Designing a minibinder for an Rrf2-like transcription regulator

The binder covers a mostly helical surface of the transcription regulator Rrf2-like protein, where leucines and isoleucines lie among charged side chains. It has 85 residues and meets this surface with its first, third and fourth helices.

Target sequence: MVRTLKDAIILSEIKETPKTSEQIAESMRISKPHVTKSLSAMKKSGLVRGRGTYIITSKGRTHFDNTLRKIDGRP

Starting binder: SMSPREARDYLRLLRLIEVMFRKNVPDDLPTFRKIKSDFETAVRNGDATAARAAASEGLRMGWNAIEAVLAATGIPPEDDMALLQ

Folding the sequences together gives this model.
């Protein structure tokens, strides 16, 4: 699973389109350092790849889907 | 355009955030539900621009609410999944 709700939100911003941390921060109107810290942690976990522009990995897609499925499985 | 998969993923994430509002910020729940409803309507109408705008607004509102609740409760940022319980 993706570790936090905020990480899931950031990951959703790049799951269909690669983006820079600036693009994510501007789109969401949130702090770029927050976005960069989250992306760095997810890169260490293998959920995203890249350096300037971030791209979701297969593992990242699977973890995102598992996080979202948890709501559907909890009634 | 927005694919069915992308729309489903956004809607599931908005449902997670709705749970967070229901449990922690009930005063804002009606406002969030309106945004989620606007997203659903835009998807049904094939209006990808409106759908992306509604999704972005909902995710931003969710992000700000999560920050505020974590600050008010003292829950560490790495444990924000606790807001769903």
């Amino acid at each position: 699973m993706v570790r936090t709700l905020k990480d899931a939100i950031i990951l959703s911003e790049i799951k269909e389109t690669p983006k820079t941390s600036e693009q994510i921060a501007e789109s969401m109107r949130i702090s770029k350092p927050h976005v960069t810290k989250s992306l760095s942690a997810m890169k260490k976990s293998g959920l995203v790849r890249g350096r300037g522009t971030y791209i979701i990995t297969s593992k990242g897609r699977t973890h995102f889907d598992n996080t979202l499925r948890k709501i559907d499985g909890r009634p | 355009s927005m694919s069915p998969r992308e729309a489903r993923d956004y809607l599931r994430l908005l449902r997670l955030i709705e749970v967070m509002f229901r449990k922690n910020v009930p005063d804002d729940l009606p406002t969030f539900r309106k945004i989620k409803s606007d997203f659903e309507t835009a998807v049904r109408n094939g209006d990808a621009t409106a759908a992306r705008a509604a999704a972005s607004e909902g995710l931003r509102m969710g992000w700000n609410a999560i920050e505020a609740v974590l600050a008010a409760t003292g829950i560490p940022p790495e444990d924000d999944m606790a807001l769903l319980q």

Every structure and binding outcome described here is computed rather than measured. Each design alters the best one so far, called the working design, and its swaps are kept only if predicted affinity rises. Target residues are labelled as such, and all others belong to the binder.

1. Problem: What does E78L, which makes an acidic loop residue hydrophobic, do to the starting binder? Solution: Predicted affinity stays about level. Glutamate and leucine both merely graze target R3 and T4, so the side chain seems to have little to gain or lose here.

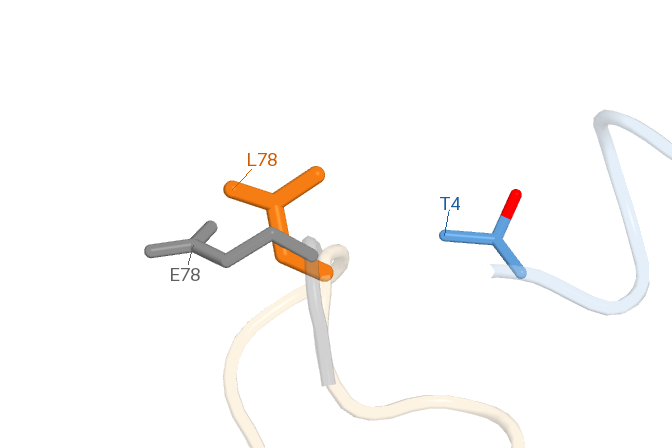
E78L beside target T4, with the old side chain gray, the new one orange and the target blue. Here and below, any dashes link polar atoms that lie close in one sampled model; the discussion ignores those that don't recur across predictions.

2. Problem: How does the first helix take the swap L16Y? Solution: Predicted affinity falls. Leucine rests against target L5 and I71, and so does tyrosine, so the contacts alone do not explain the loss. The larger ring with its polar hydroxyl may fit less well between these aliphatic side chains.

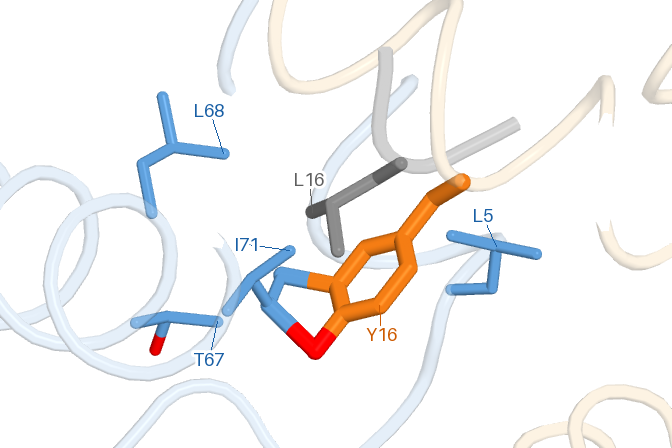
L16Y among target L5, T67, L68 and I71.

3. Problem: What happens with Y10F in the first helix plus L59F and R60I in the third? Solution: The design loses predicted affinity. F10 now lies against target S12, and F59 reaches target M28 as well as I9. I60 keeps arginine's contacts with target M28 and R29 without placing a positive charge beside the latter, while R5 moves near the like-charged target K15. Most of this looks harmless, and no single swap can be blamed.

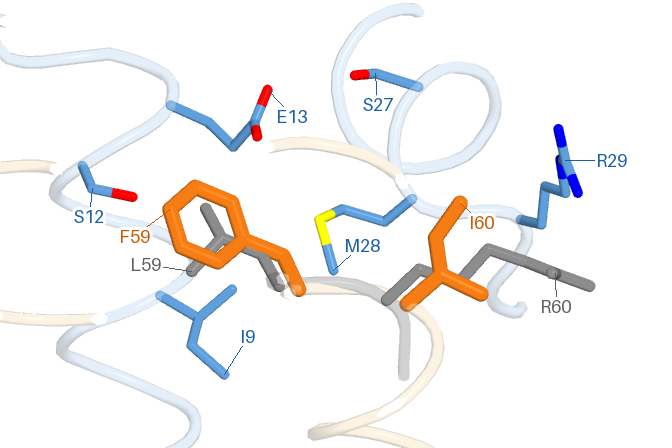
L59F and R60I with target I9, M28, R29 and their neighbours.

4. Problem: What comes of pairing Y10W with L70M in the third helix? Solution: Modelled affinity falls. Tryptophan only brushes target S12 and E13, and methionine gives up leucine's faint contact with target K6. Target M28 also trades W63 for L59 as a partner. These small shifts leave the cause unclear.

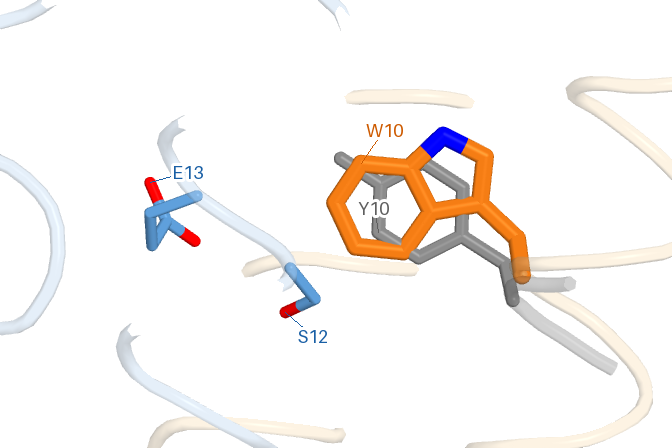
Y10W near target S12 and E13.

5. Problem: I17V and W63S shrink side chains in the first and third helices, so what follows? Solution: A fall in predicted affinity. W63 spreads across target K6, I9, I10, M28, I30 and H34, whereas serine reaches only target M28, hydrogen bonding to its backbone. Valine loses isoleucine's hold on target I9, and the salt bridge from E67 to target K6 disappears. Lost hydrophobic packing is the likely cause, though the two swaps cannot be separated.

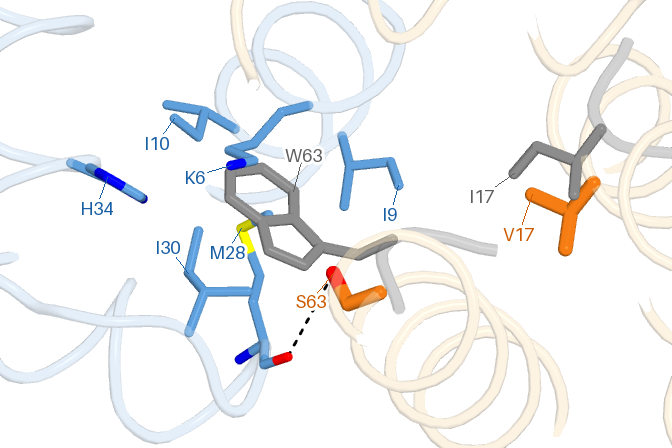
W63S and I17V with target K6, I9, I10, M28, I30 and H34.

6. Problem: How does R5K in the first helix fare alongside T49A and L59G in the third? Solution: Computed affinity hardly moves. R5 sits near the like-charged target R61, while lysine forms a salt bridge with target D65 but approaches target K15. Glycine gives up most of leucine's contact with target I9, and position 49 stays clear of the target. Gains and losses may cancel.

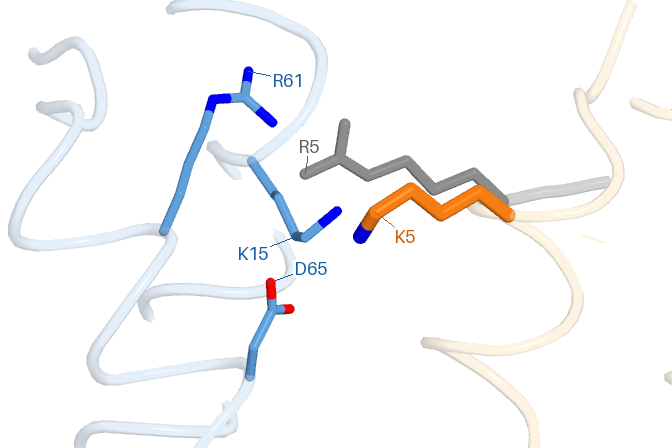
R5K with target K15, R61 and D65.

7. Problem: What is the effect of I17F together with D80T in the fourth helix? Solution: Predicted affinity drops. Phenylalanine keeps the contact with target I9 and adds target L5. Aspartate lies against target T4 and L5 and hydrogen bonds to the backbone of target L5 and K6, whereas threonine just skims target R3. A carboxylate suits the exposed backbone NH groups at the start of a helix, so losing it plausibly outweighs the added packing.

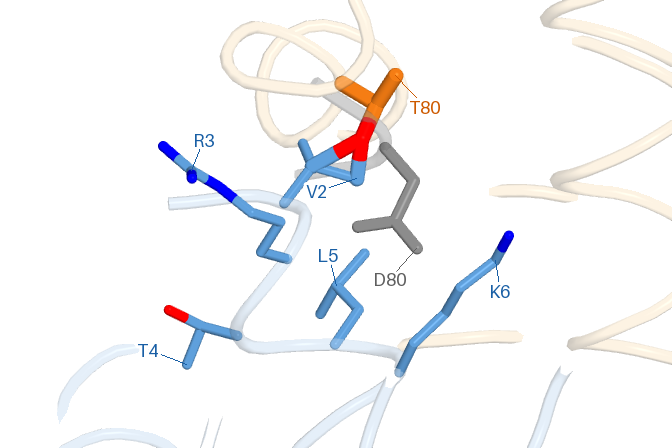
D80T beside the target stretch from V2 to K6.

8. Problem: What do E40Q in the second helix and N64L and E67D in the third do together? Solution: Predicted affinity rises, and this becomes the working design. Positions 40 and 64 have no lasting contact with the target before or after, and the shorter D67 keeps the salt bridge to target K6. R60 gains a hydrogen bond to the backbone of target R29, while W63 leaves target M28. The benefit may be indirect and cannot be assigned to one swap.

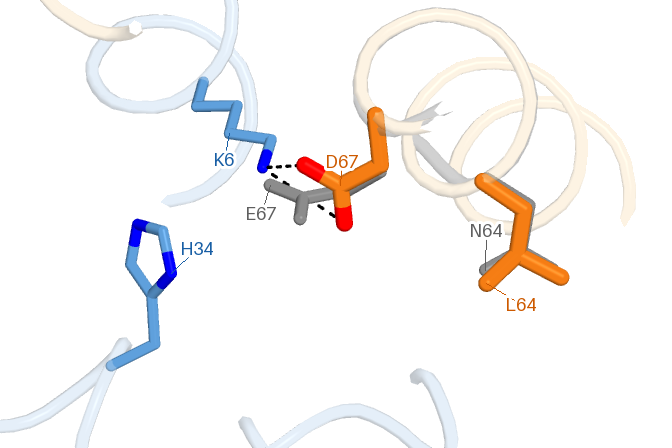
E67D and N64L with target K6 and H34.

9. Problem: How does the new working design respond to L13A in the first helix? Solution: Its predicted affinity falls steeply. Leucine nestles against target A8, I9 and L68, bridging two helical segments, while alanine scarcely reaches target S12 and L68. D9 also loses contact with target F64. A lone methyl group probably leaves this hydrophobic patch unfilled.

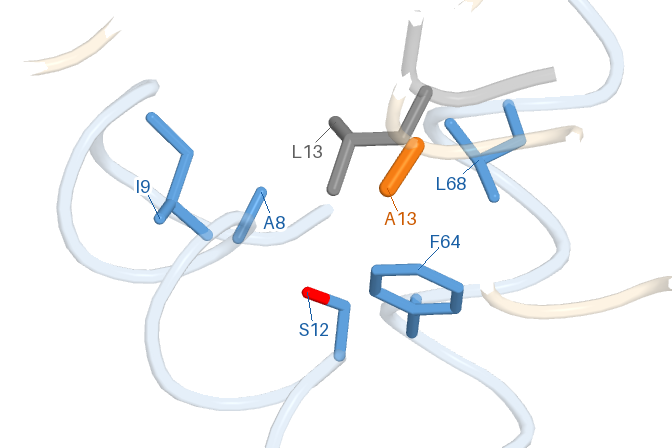
L13A among target A8, I9, S12, F64 and L68.

10. Problem: What about L13D at the same position? Solution: Modelled affinity again falls a long way. The binder cannot be placed reliably on the target, so there are no new contacts to interpret. Aspartate is branched like leucine, but burying its charge among nonpolar side chains would be expected to cost a great deal.

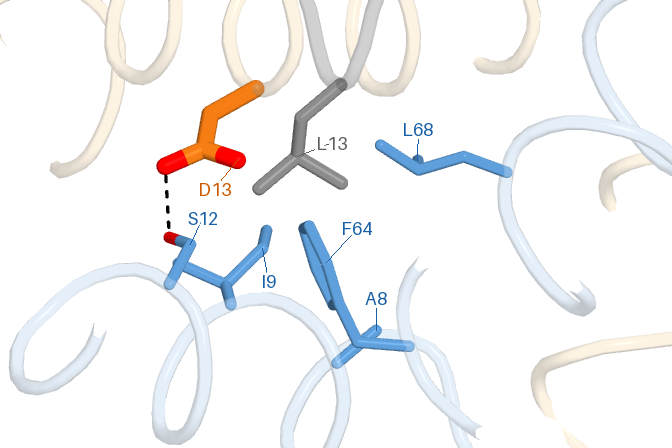
L13D with target A8, I9, S12, F64 and L68.

11. Problem: What does D80P do in the fourth helix? Solution: It lowers predicted affinity. Proline touches target R3 and T4 but cannot reproduce aspartate's hydrogen bonds to the backbone of target L5 and K6. M81 and L84 also come away from target L5. This single swap supports the idea that aspartate holds this end of the binder in place.

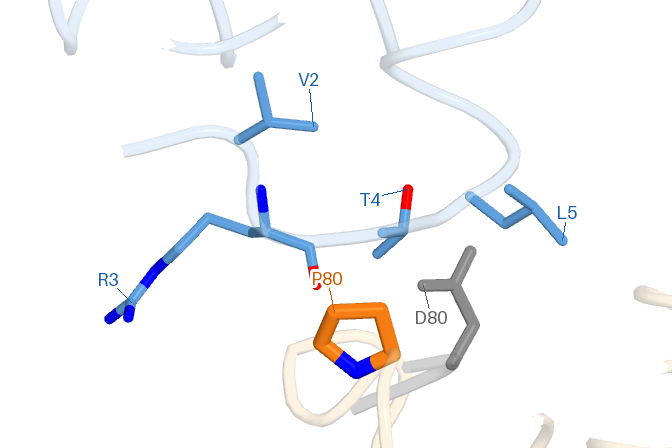
D80P with target V2, R3, T4 and L5, the old binder laid onto the new pose.

12. Problem: Where do S56T, L59I and R60L, all in the third helix, take the design? Solution: Far down in predicted affinity. S56 hydrogen bonds to the backbone of target S27, and R60 to that of target M28 and R29. Their replacements make none of these bonds, and I59 only skims target I9. Losing the polar links may loosen the wider interface, since L13 and I17 shed contacts too, but each swap's share is unknown.

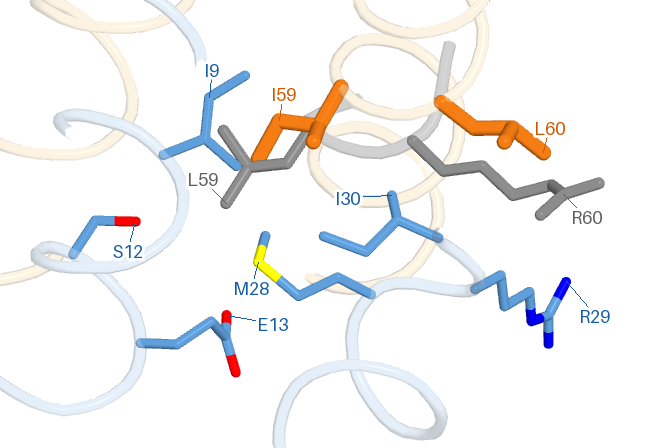
R60L and L59I with target I9, M28, R29 and nearby residues.

13. Problem: What results from combining Y10W with D80R? Solution: Predicted affinity falls sharply. Position 10 still only brushes target S12 and E13, while arginine loses all of aspartate's contacts. It cannot accept those backbone hydrogen bonds, and target R3 and K6 may repel it. That fits the other swaps at position 80, although Y10W could contribute.

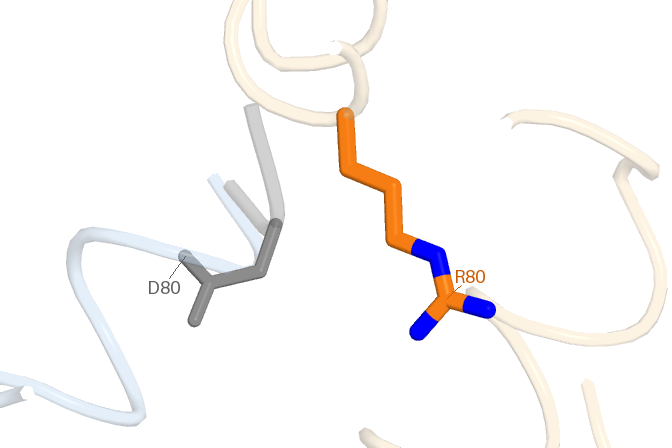
D80R with the old binder laid onto the new pose and no target residue near enough to draw.

14. Problem: What results from combining Y10L with M61A in the third helix? Solution: Predicted affinity rises, so both swaps join the working design. Leucine drops tyrosine's faint contact with target S12 and E13, and position 61 stays off the interface. W63 regains target M28, but it does so in some poorer designs too, so the contacts offer no clear explanation.

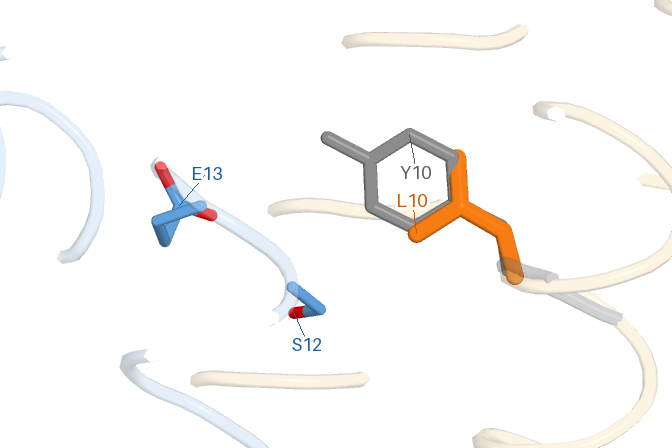
Y10L near target S12 and E13.

15. Problem: L70N makes a third-helix residue polar, so how does the design respond? Solution: Computed affinity rises, and the swap is carried forward. Neither side chain holds a contact with the target. Elsewhere, R12 gains target I71 and L16 gains target T67 and L68, while D80 and L84 lose some packing. The swap may act indirectly by changing how the first helix sits.

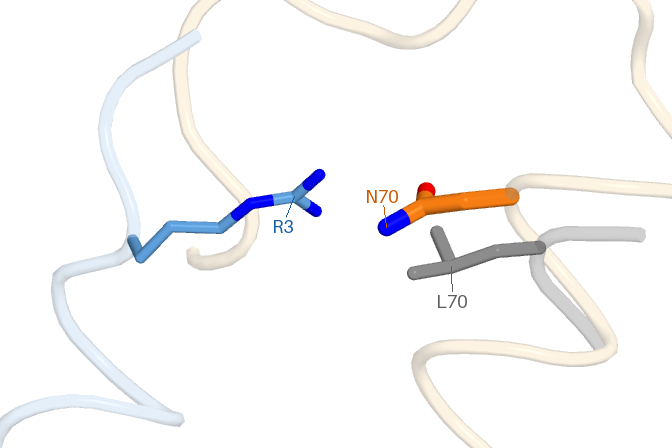
L70N with target R3.

16. Problem: How does L16Y fare in this working design when joined by the loop swap E78D? Solution: There is a large fall in predicted affinity. L16 by now touches target L5, T67, L68, K70 and I71, of which tyrosine keeps only the last. E78 has acquired a backbone-to-backbone hydrogen bond with target V2, which D78 lacks. Design 2 suggests that tyrosine is a poor fit, and the loop change may add to the cost.

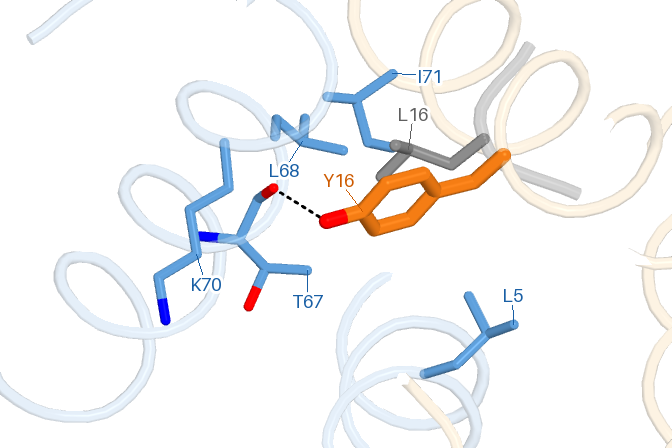
L16Y among target L5, T67, L68, K70 and I71.

17. Problem: What does shortening an acidic side chain in the third helix, E57D, do? Solution: Predicted affinity is essentially unchanged, and the swap is not kept. Glutamate hardly reaches target R29, whereas aspartate forms a salt bridge with it, and P76 loses contact with target M1. The new charge pair may earn little because water competes for both partners.

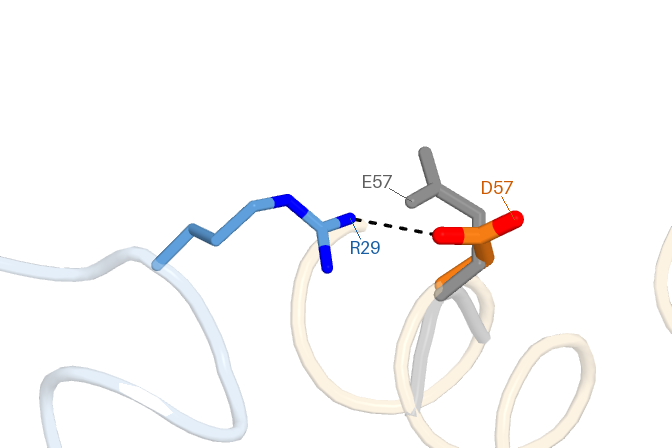
E57D beside target R29.

18. Problem: What follows from the neighbouring loop swaps P77D and E78S? Solution: Modelled affinity falls. Where proline grazes target M1, aspartate forms salt bridges with target R3 and K6. However, S78 lacks the backbone hydrogen bond to target V2, and P76 and D79 lose their packing against target M1 and V2 respectively. The loop's shape may matter more than the added charge pairs.

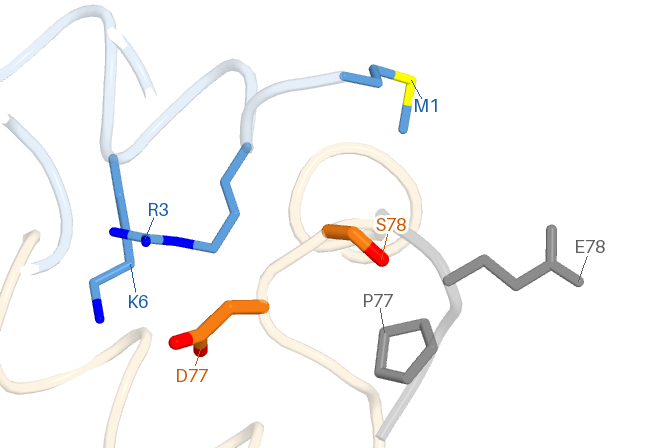
P77D and E78S with target M1, R3 and K6, the old binder laid onto the new pose.

The best overall is design 15, which carries Y10L, E40Q, M61A, N64L, E67D and L70N. Its predicted affinity is far above that of the starting binder, and its interface is modelled with confidence.

Final binder: SMSPREARDLLRLLRLIEVMFRKNVPDDLPTFRKIKSDFQTAVRNGDATAARAAASEGLRAGWLAIDAVNAATGIPPEDDMALLQ

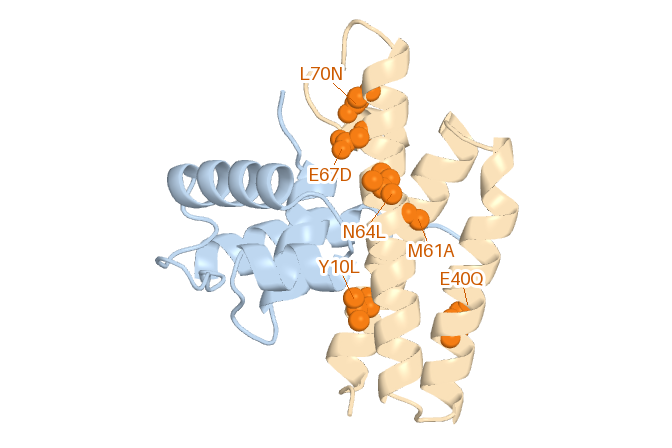
The final complex, with the target pale blue, the binder pale orange and the side chains that differ from the start as orange spheres.

The predictions favor a hydrophobic centre on the first helix, with leucine at 13 against target A8, I9 and L68, leucine at 16 between target L5 and I71, and I17 on target I9. On the third helix they favor keeping the broad ring of W63 over target I9, I10, I30 and H34, with an acid at 67 beside target K6.

Around this centre, the favored designs hydrogen bond to the target's backbone: S56 to target S27, R60 to target R29, the loop backbone at 78 to target V2, and aspartate at 80 to target T4, L5 and K6.

The predictions argue against a small or acidic residue at 13, tyrosine at 16 and replacing D80. Less directly, they argue against shrinking W63 or making position 60 hydrophobic. Extra salt bridges at the rim bring no clear predicted gain. The designs that do raise predicted affinity keep the main contacts and mostly change residues that touch the target little or not at all.